Reading a minibinder's interface with ElaA

A phenylalanine on a helix of the bacterial protein ElaA offers its ring to a binder, close to an arginine and a glycine-rich loop. ElaA is the target here, and the binder is a 69-residue minibinder with two helices joined by a loop.

Target sequence: MTWAIAEAATDDDRAACLALRIAVFCGEQGVTREEEIDGLDEGARHLLATVDGAPAGTLRLRFTGEAAKIERVCVARAHRGTGLGAALLREGLRVAAEAGATEARLGAQVAVIPFYERLGFAAHGPEYLDARIPHRDMTRPLP

Starting binder: MEPEDMNEEEFEAFLDEKYALFLDYLLLFQGLLLNSEKTQEKHKEFMKELEKFNKKIDGYKERWKKAHQ

Folding the sequences together gives this model.
Amino acid sequence: MTWAIAEAATDDDRAACLALRIAVFCGEQGVTREEEIDGLDEGARHLLATVDGAPAGTLRLRFTGEAAKIERVCVARAHRGTGLGAALLREGLRVAAEAGATEARLGAQVAVIPFYERLGFAAHGPEYLDARIPHRDMTRPLP
Amino acid sequence: MEPEDMNEEEFEAFLDEKYALFLDYLLLFQGLLLNSEKTQEKHKEFMKELEKFNKKIDGYKERWKKAHQ
């Protein structure tokens, strides 16, 4: 394991986070830039993962009340299958707790709920459709 | 080490590792807006891979359970 994960503190770090999201969500998945860039980045905190100094993954945290929403998590193609995504999520949880949040939140496709359960999240509330895919909200207490 | 040789704590850690490794691929789709044929086609491909992963996990659980009955 040779990665480093830290909060994106500089304009260059934040640009690297956005470039990763564009490469993954827009380039690989076909999400439009208008859909991916939603105006919420400026008010958010961002994590950047690097491997040998090169950008490898990112995560966005938004704080609403006492909660932190985890969003826009991705791992660069070359670094998949390594566990970096889980490491990013764990660091996001730590940063959120340090900032004073008492819970973390995310929306998960129903099919992938077990993955977040392994990280301590629990699903609640009814299923809802987002782009015709069933989702449920998930939360995890912090710390 | 194989599932049959693991105690319960070791087996849960083994599963945690398998989930963590696959999570890297799943995160690709977590921000996906499924409003076009391209994104829907990519999501179908992902669901096939997820099905394979789930079957592998179920296989590990069956082996462990059988060995510790």
């Amino acid at each position: 394991m040779t990665w480093a994960i830290a909060e994106a503190a500089t304009d260059d770090d934040r640009a690297a986070c956005l470039a990763l999201r564009i490469a993954v969500f827009c380039g690989e998945q076909g999400v439009t830039r208008e859909e991916e860039i939603d105006g919420l980045d400026e008010g958010a905190r961002h994590l950047l993962a690097t491997v040998d100094g090169a950008p490898a993954g990112t995560l966005r945290l938004r704080f609403t009340g006492e909660a932190a929403k985890i969003e826009r998590v991705c791992v660069a193609r070359a670094h998949r299958g390594t566990g970096l995504g889980a490491a990013l999520l764990r660091e996001g949880l730590r940063v959120a707790a340090e900032a004073g949040a008492t819970e973390a939140r995310l929306g998960a496709q129903v099919a992938v709920i077990p993955f977040y359960e392994r990280l301590g999240f629990a699903a609640h509330g009814p299923e809802y459709l987002d782009a015709r895919i069933p989702h449920r909200d998930m939360t995890r207490p912090l710390p | 080490m194989e599932p049959e040789d693991m105690n319960e704590e070791e087996f849960e850690a083994f599963l945690d590792e398998k989930y963590a490794l696959f999570l890297d691929y799943l995160l690709l789709f977590q921000g996906l807006l499924l409003n076009s044929e391209k994104t829907q086609e990519k999501h179908k491909e992902f669901m096939k891979e997820l099905e394979k992963f789930n079957k592998k996990i179920d296989g590990y659980k069956e082996r462990w359970k059988k060995a510790h009955q």

No experiment stands behind these structures or outcomes; all are predictions. Each trial makes swaps at binder positions in the template, the best design so far, which is initially the starting binder.

1. Are L to K at position 21 and Y to F at position 25 expected to enhance or reduce affinity? They are expected to do neither, so the template stays. Binder K21 rests on target G81 and T82 as the leucine does, and binder F25 keeps the tyrosine's contacts with target R80 and G81. The lysine's carbon chain probably stands in for leucine, and the tyrosine hydroxyl appears dispensable.

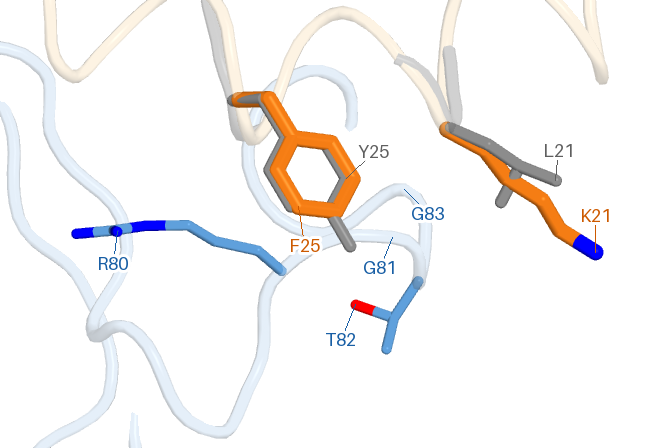
L to K at position 21 and Y to F at position 25, with old side chains gray, new ones orange, and target R80, G81, T82 and G83 blue. Only one of the repeated predictions is pictured each time, with dashes for its possible hydrogen bonds; the discussion ignores those that don't recur across predictions.

2. Is a variant with L to N at position 21 and L to F at position 34 a better binder than the template? No, it is predicted to be about equal and is not kept. Binder N21 still touches target G81, but trades target T82 for a hydrogen bond to the G83 backbone. Position 34 goes from grazing target A131 to lying against T32 and E35. Added contacts need not add up to an advantage.

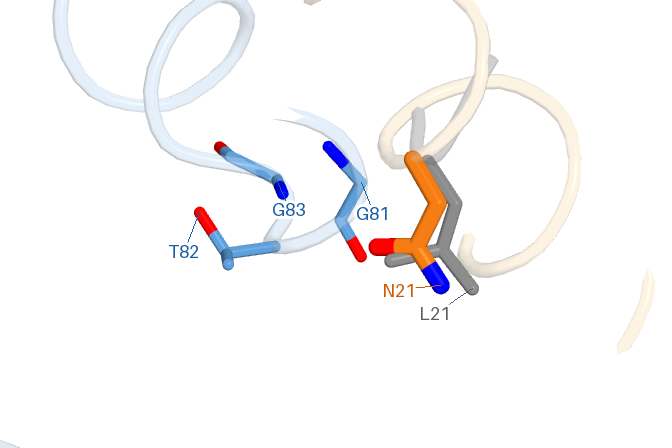
L to N at position 21, beside target G81, T82 and G83.

3. Before L to D at position 15 and Y to M at position 19 go on an order sheet, do they hurt binding? Yes, predicted binding suffers greatly, and the template stays. Binder L15 normally leans on target R118, while binder Y19 covers target P114, F115 and R118. The variant cannot be placed reliably, so its contacts are unknown. Losing nonpolar cover over this patch is a plausible cause.

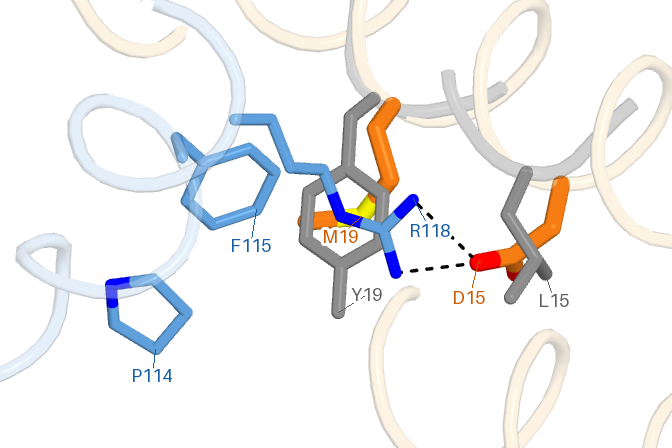
Y to M at position 19 and L to D at position 15, with target P114, F115 and R118.

4. Are L to E at position 15 and Y to L at position 19 a gain or a loss for binding? They are a large predicted loss and are dropped. Binder E15 replaces packing on target R118 with a salt bridge, but binder E12 loses its own bridge to that arginine. Binder L19 reaches target F115 and R118 but misses P114, which suggests that leucine cannot replace the broad tyrosine ring, though neither swap is tested alone.

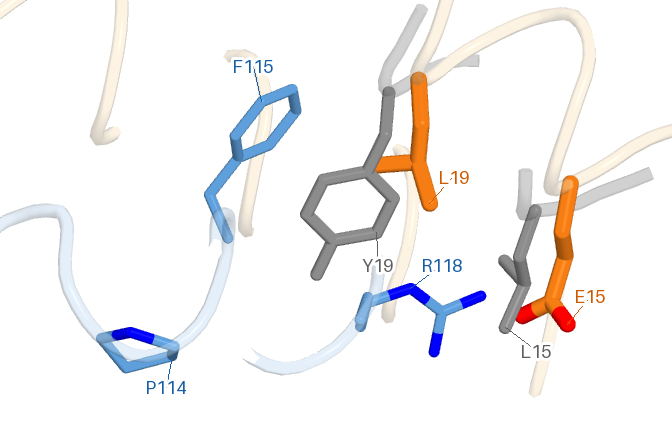
Y to L at position 19 and L to E at position 15, near target P114, F115 and R118.

5. Do A to D at position 20, Q to M at position 30 and H to N at position 43 disrupt association? No, modelled association is essentially unaffected, and the template stays. Binder D20 adds a salt bridge to target R90. Binder M30 gives up a hydrogen bond to the target G107 backbone and nestles against V73, L106 and Y116. Binder N43 preserves the hydrogen bond to target Q109, while binder F29 loses its own. Gains and losses may cancel.

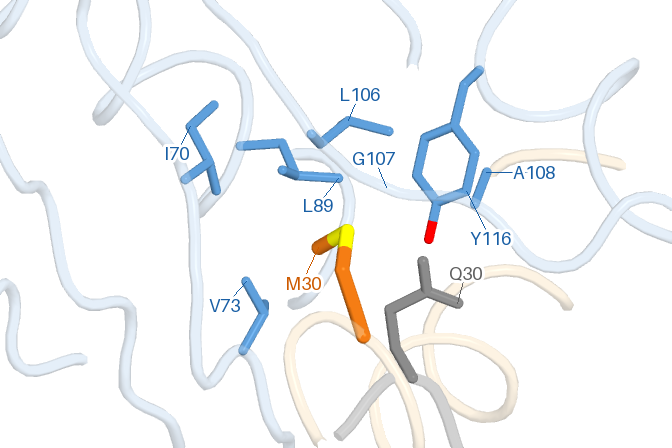
Q to M at position 30, among target V73, L106, G107 and Y116.

6. How should a variant with Q to F at position 30, G to M at position 31 and K to Q at position 42 rank against the template? It falls below it in predicted binding and is set aside. Position 30 leaves target G107 and Y116 for E71, and binder M31 makes only glancing contacts. Position 42 trades packing on target Q29 for a hydrogen bond to the E28 backbone. Extra bulk and the loss of a flexible glycine may strain the binder's loop.

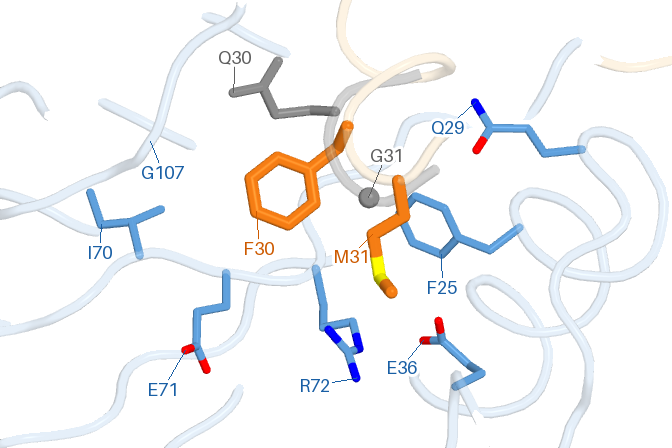
Q to F at position 30 and G to M at position 31, with target F25, Q29, E71, R72 and G107.

7. Are D to S at position 24, L to S at position 28 and K to Y at position 38 expected to enhance or reduce affinity? They are expected to reduce it sharply, so the template stays. Binder D24 hydrogen-bonds to the target backbone from G81 through G85, whereas serine bonds only to G85. Glycine-rich loops often cradle an anion with their backbone NH groups, so the missing carboxylate probably matters. Position 28 also loses target V24, and position 38 loses target G30.

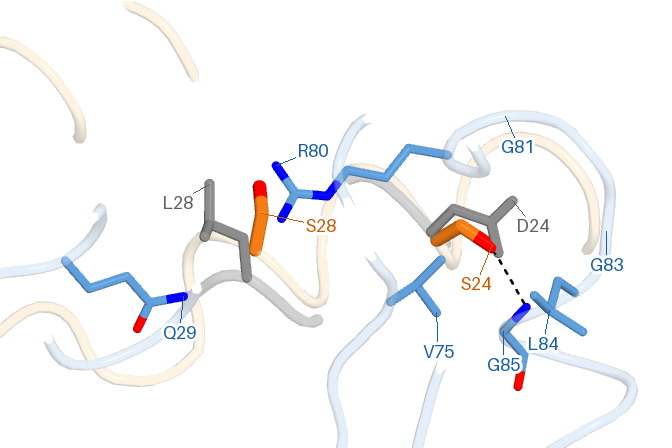
D to S at position 24 and L to S at position 28, near target Q29, R80, G81 and G85.

8. Is a variant with Q to E at position 30 and N to W at position 35 a better binder than the template? Yes, it is predicted to bind better and becomes the template. Position 30 leaves target G107 and Y116 for a salt bridge with K69 and a backbone hydrogen bond to R72, despite the nearby negative charge of target E71. Position 35, which only brushed target E35, now lies against R132. Tryptophan's flat ring suits an arginine, but either swap could supply the gain.

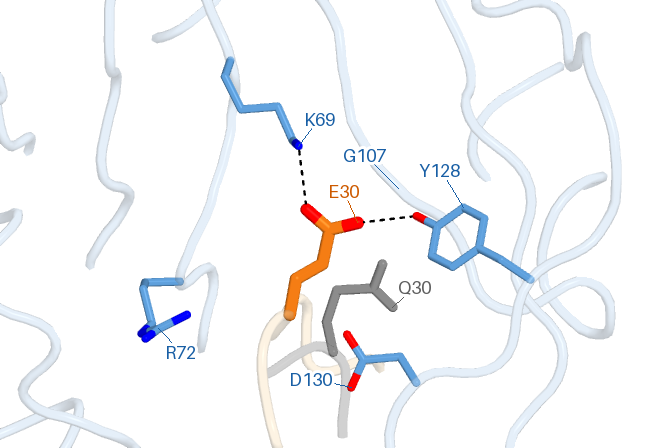
Q to E at position 30, with the old binder laid onto the new pose, near target K69, R72 and G107.

9. Before ordering Y to D at position 19 and S to T at position 36, should we expect them to hurt binding? Yes, predicted binding suffers severely, and both are dropped. No dependable pose emerges. Binder S36 scarcely meets target G30, whereas binder Y19 spans target P114, F115 and R118. The likelier cause is therefore putting a small charged group where a ring covers a largely nonpolar surface.

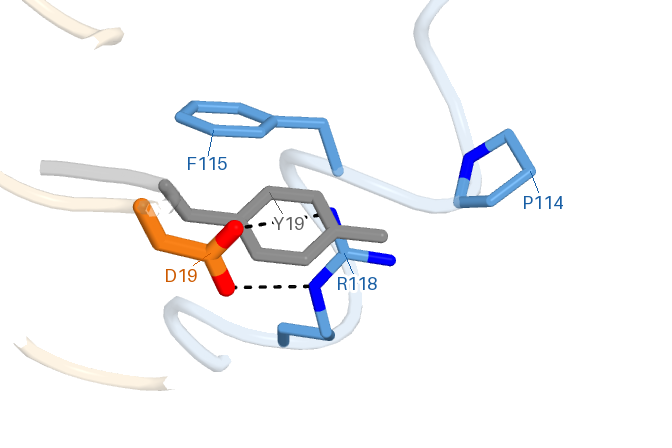
Y to D at position 19, with target P114, F115 and R118.

10. Are L to Y at position 28, F to V at position 29 and K to Y at position 42 a gain or a loss for binding? They are a large computed loss, so the template stays. In the template, binder L28 sits against target I70, V73 and L106 and pairs its backbone with R72 and V73. Binder F29 contacts target F25, V31, E35, E36 and R72. Afterwards the swapped positions reach only target Q29, suggesting that this arrangement comes apart.

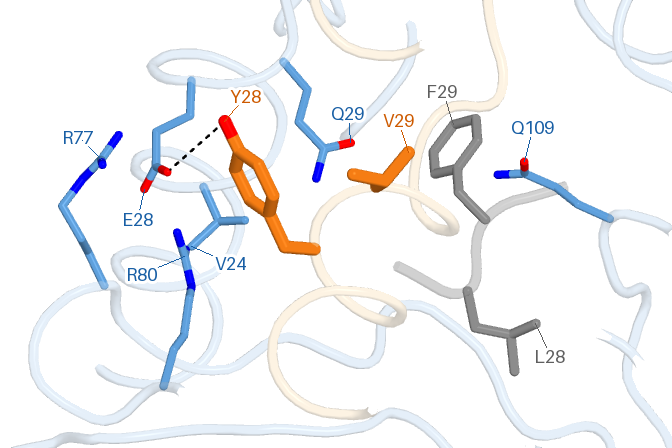
L to Y at position 28 and F to V at position 29, with the old binder laid onto the new pose, near target V24, E28, Q29 and R80.

11. Do L to I at position 26, L to K at position 34 and M to I at position 47 disrupt association? No, predicted association is about the same, and the template stays. Binder I26 keeps target V112 and F115 but lets go of Y116. Binder K34 holds target E35 by a salt bridge in place of a backbone hydrogen bond, and binder I47 draws back from target A111. These modest exchanges appear tolerable together.

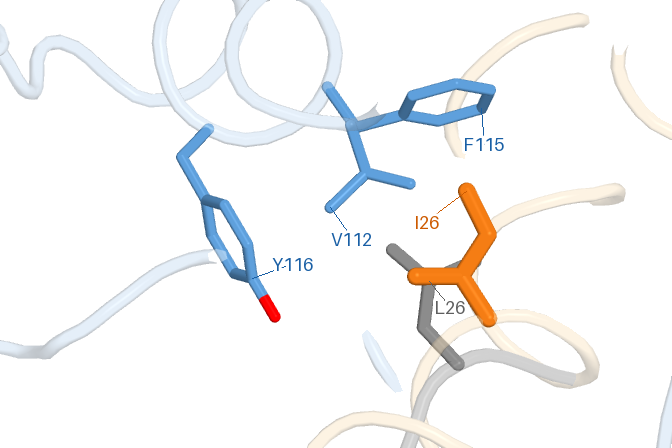
L to I at position 26, beside target V112, F115 and Y116.

12. How should a variant with L to V at position 26, E to Q at position 30 and K to R at position 42 rank against the template? It ranks above it in predicted binding and takes its place. Binder Q30 leaves target K69, E71 and R72 to hydrogen-bond with Y116 and the G107 backbone. Binder R42 retains target E28 and Q29 and adds a hydrogen bond to the E28 backbone. Binder V26 loses target Y116, which binder L23 picks up. The new hydrogen bonds may help, but no swap is isolated.

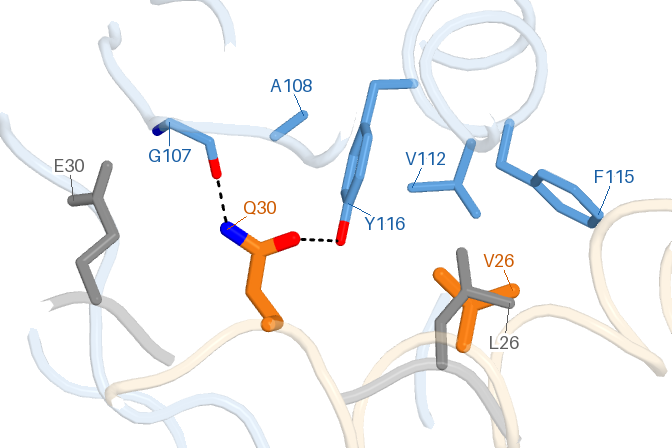
E to Q at position 30 and L to V at position 26, with the old binder laid onto the new pose, near target G107, V112, F115 and Y116.

13. Are L to H at position 21, L to Y at position 28 and H to S at position 43 expected to enhance or reduce affinity? They are expected to reduce it and are not kept. Binder H21 and Y28 add hydrogen bonds to the backbones of target G81 and E28, respectively. However, binder S43 loses the histidine's hold on target Q109 and I133, and binder D24 loses its bond to target L84. These losses may outweigh the additions.

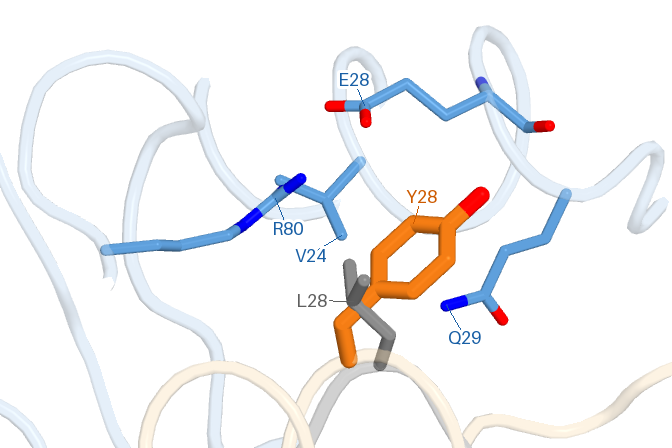
L to Y at position 28, among target V24, E28, Q29 and R80.

14. Is a variant with L to F at position 23 and Q to E at position 30 a better binder than the template? No, it is predicted to be about equal, so the template stays. Binder F23 keeps target A86, F115 and Y116 and extends to G85, L89 and L119. Binder E30 still hydrogen-bonds to target Y116 but moves from G107 to Q109. The contacts do not explain why broader packing brings no gain.

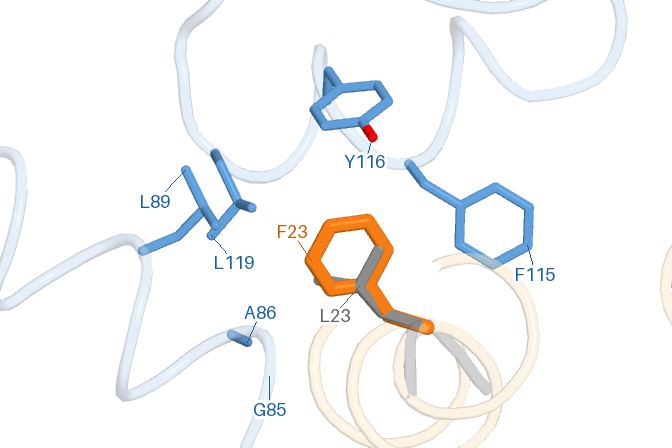
L to F at position 23, among target A86, L89, F115, Y116 and L119.

15. Before L to Y at position 15, Y to L at position 19 and F to I at position 53 are ordered, do they hurt binding? Yes, predicted binding suffers badly, and the template stays. Binder L15, Y19 and F53 together cover target P114, F115 and R118, and the variant has no trustworthy placement. A ring at position 15 apparently cannot make up for those removed at 19 and 53.

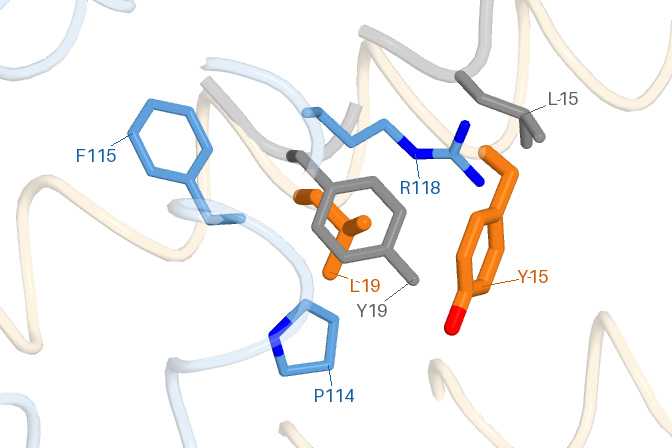
Y to L at position 19 and L to Y at position 15, with target P114, F115 and R118.

16. Are D to H at position 24, F to M at position 29 and F to N at position 46 a gain or a loss for binding? They are a heavy predicted loss and are dropped. Of the aspartate's hydrogen bonds, binder H24 keeps only that to target G81. Binder M29 retains its backbone bond to target Q109 and gains V112, while binder N46 loses target V112. A larger, mostly neutral histidine probably fits the glycine-rich loop poorly.

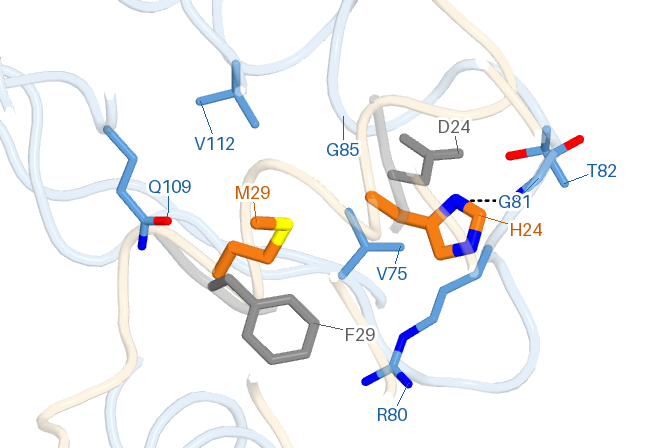
D to H at position 24 and F to M at position 29, near target R80, G81, Q109 and V112.

17. Do E to M at position 12, F to I at position 22 and D to L at position 24 disrupt association? Yes, modelled association is strongly disrupted, and the template stays. The variant's pose is too uncertain to read. Methionine cannot reproduce binder E12's salt bridge with target R118, isoleucine removes a ring from beside target F115, and leucine's side chain cannot hydrogen-bond to the glycine-rich loop. Each could contribute.

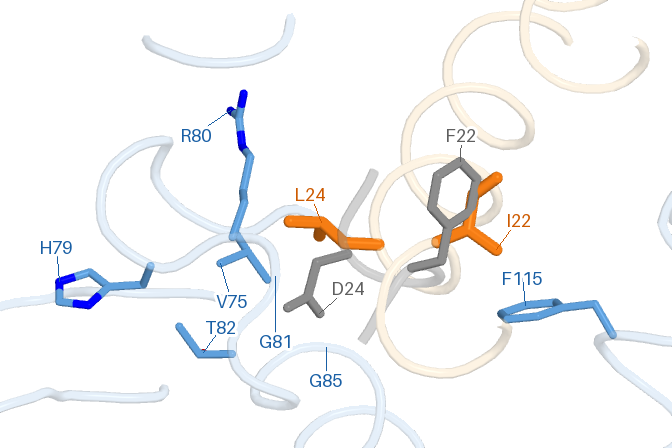
D to L at position 24 and F to I at position 22, with target R80, G81, G85 and F115.

18. How should a variant with L to Q at position 15, D to W at position 24 and L to S at position 34 rank against the template? It ranks far below it in predicted binding and is set aside. The replaced leucines lie against target R118 and V31, and no reliable pose shows what follows their removal. Bulky tryptophan in the aspartate's backbone cradle is a likely cause, in keeping with the other swaps at position 24.

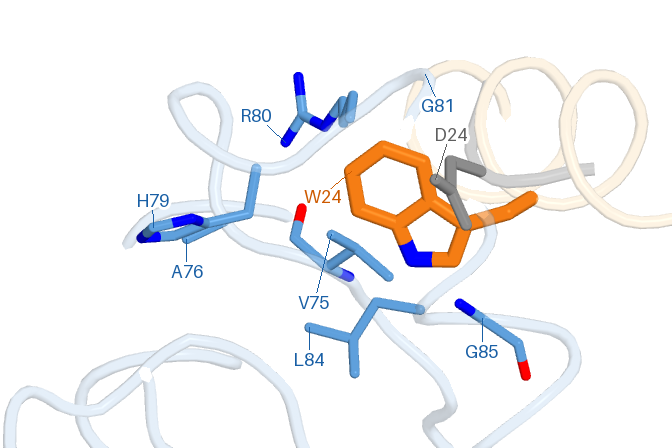
D to W at position 24, with the variant laid onto the template's pose, near target V75, R80, G81, L84 and G85.

19. Are L to V at position 23 and W to Q at position 35 expected to enhance or reduce affinity? They are expected to reduce it, so the template stays. Binder V23 keeps target A86 and F115 but falls short of Y116, which binder V26 and L27 now touch. Binder Q35 loses the tryptophan's packing on target R132 and merely skims E35. This fits a useful role for tryptophan, although the shorter valine may share the blame.

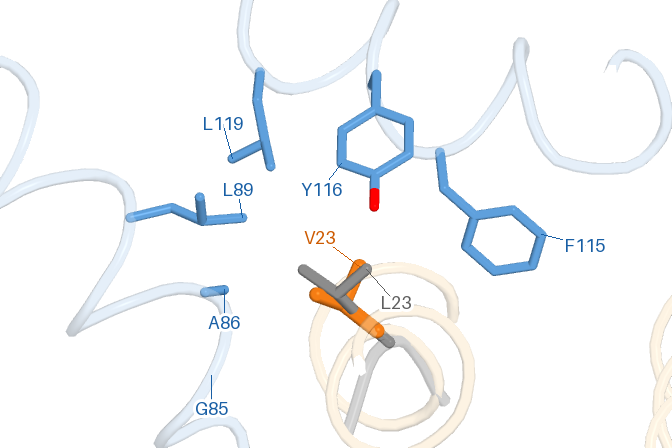
L to V at position 23, among target A86, L89, F115 and Y116.

The best design overall is the template from trial 12, predicted to bind far better than the start. It carries L to V at position 26, N to W at position 35 and K to R at position 42, with position 30 back at its original glutamine.

Final binder: MEPEDMNEEEFEAFLDEKYALFLDYVLLFQGLLLWSEKTQERHKEFMKELEKFNKKIDGYKERWKKAHQ

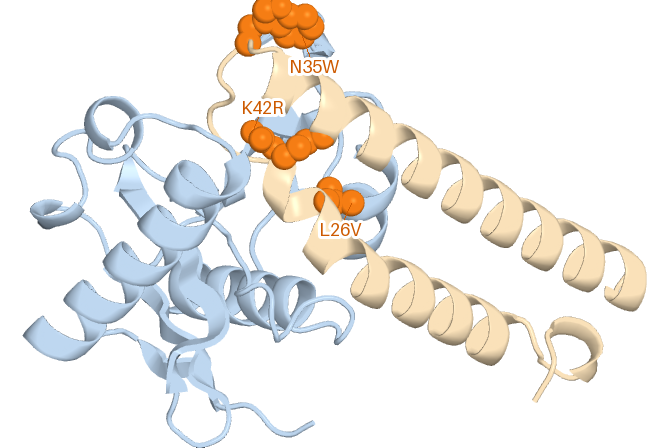
The whole final complex, with the target pale blue, the binder pale orange and the side chains that differ from the start as orange spheres.

What does ElaA want from a binder? Because the swaps come in groups, preferences at single positions are inferences. The predictions most consistently favor aspartate at binder position 24, a compact anion for the target backbone from G81 to G85, and tyrosine at position 19, a broad ring across target P114, F115 and R118. Every variant that replaces either fares far worse. Around them, the favored design surrounds target F115 with nonpolar side chains at positions 22, 23, 26, 50 and 53, and meets target R118 with acids at 12 and 16 and leucine at 15.

More tentatively, the predictions favor tryptophan at position 35 against target R132, arginine at 42 beside target E28, leucine at 28, and a side chain at 43 that can hydrogen-bond to target Q109. Positions 21 and 34 accept varied chemistry, and position 30 accommodates glutamine, glutamate or methionine in the combinations tried. The predictions argue against bulky side chains at 30 and 31 together, against serine or tyrosine at 28, and above all against giving up binder Y19 or D24.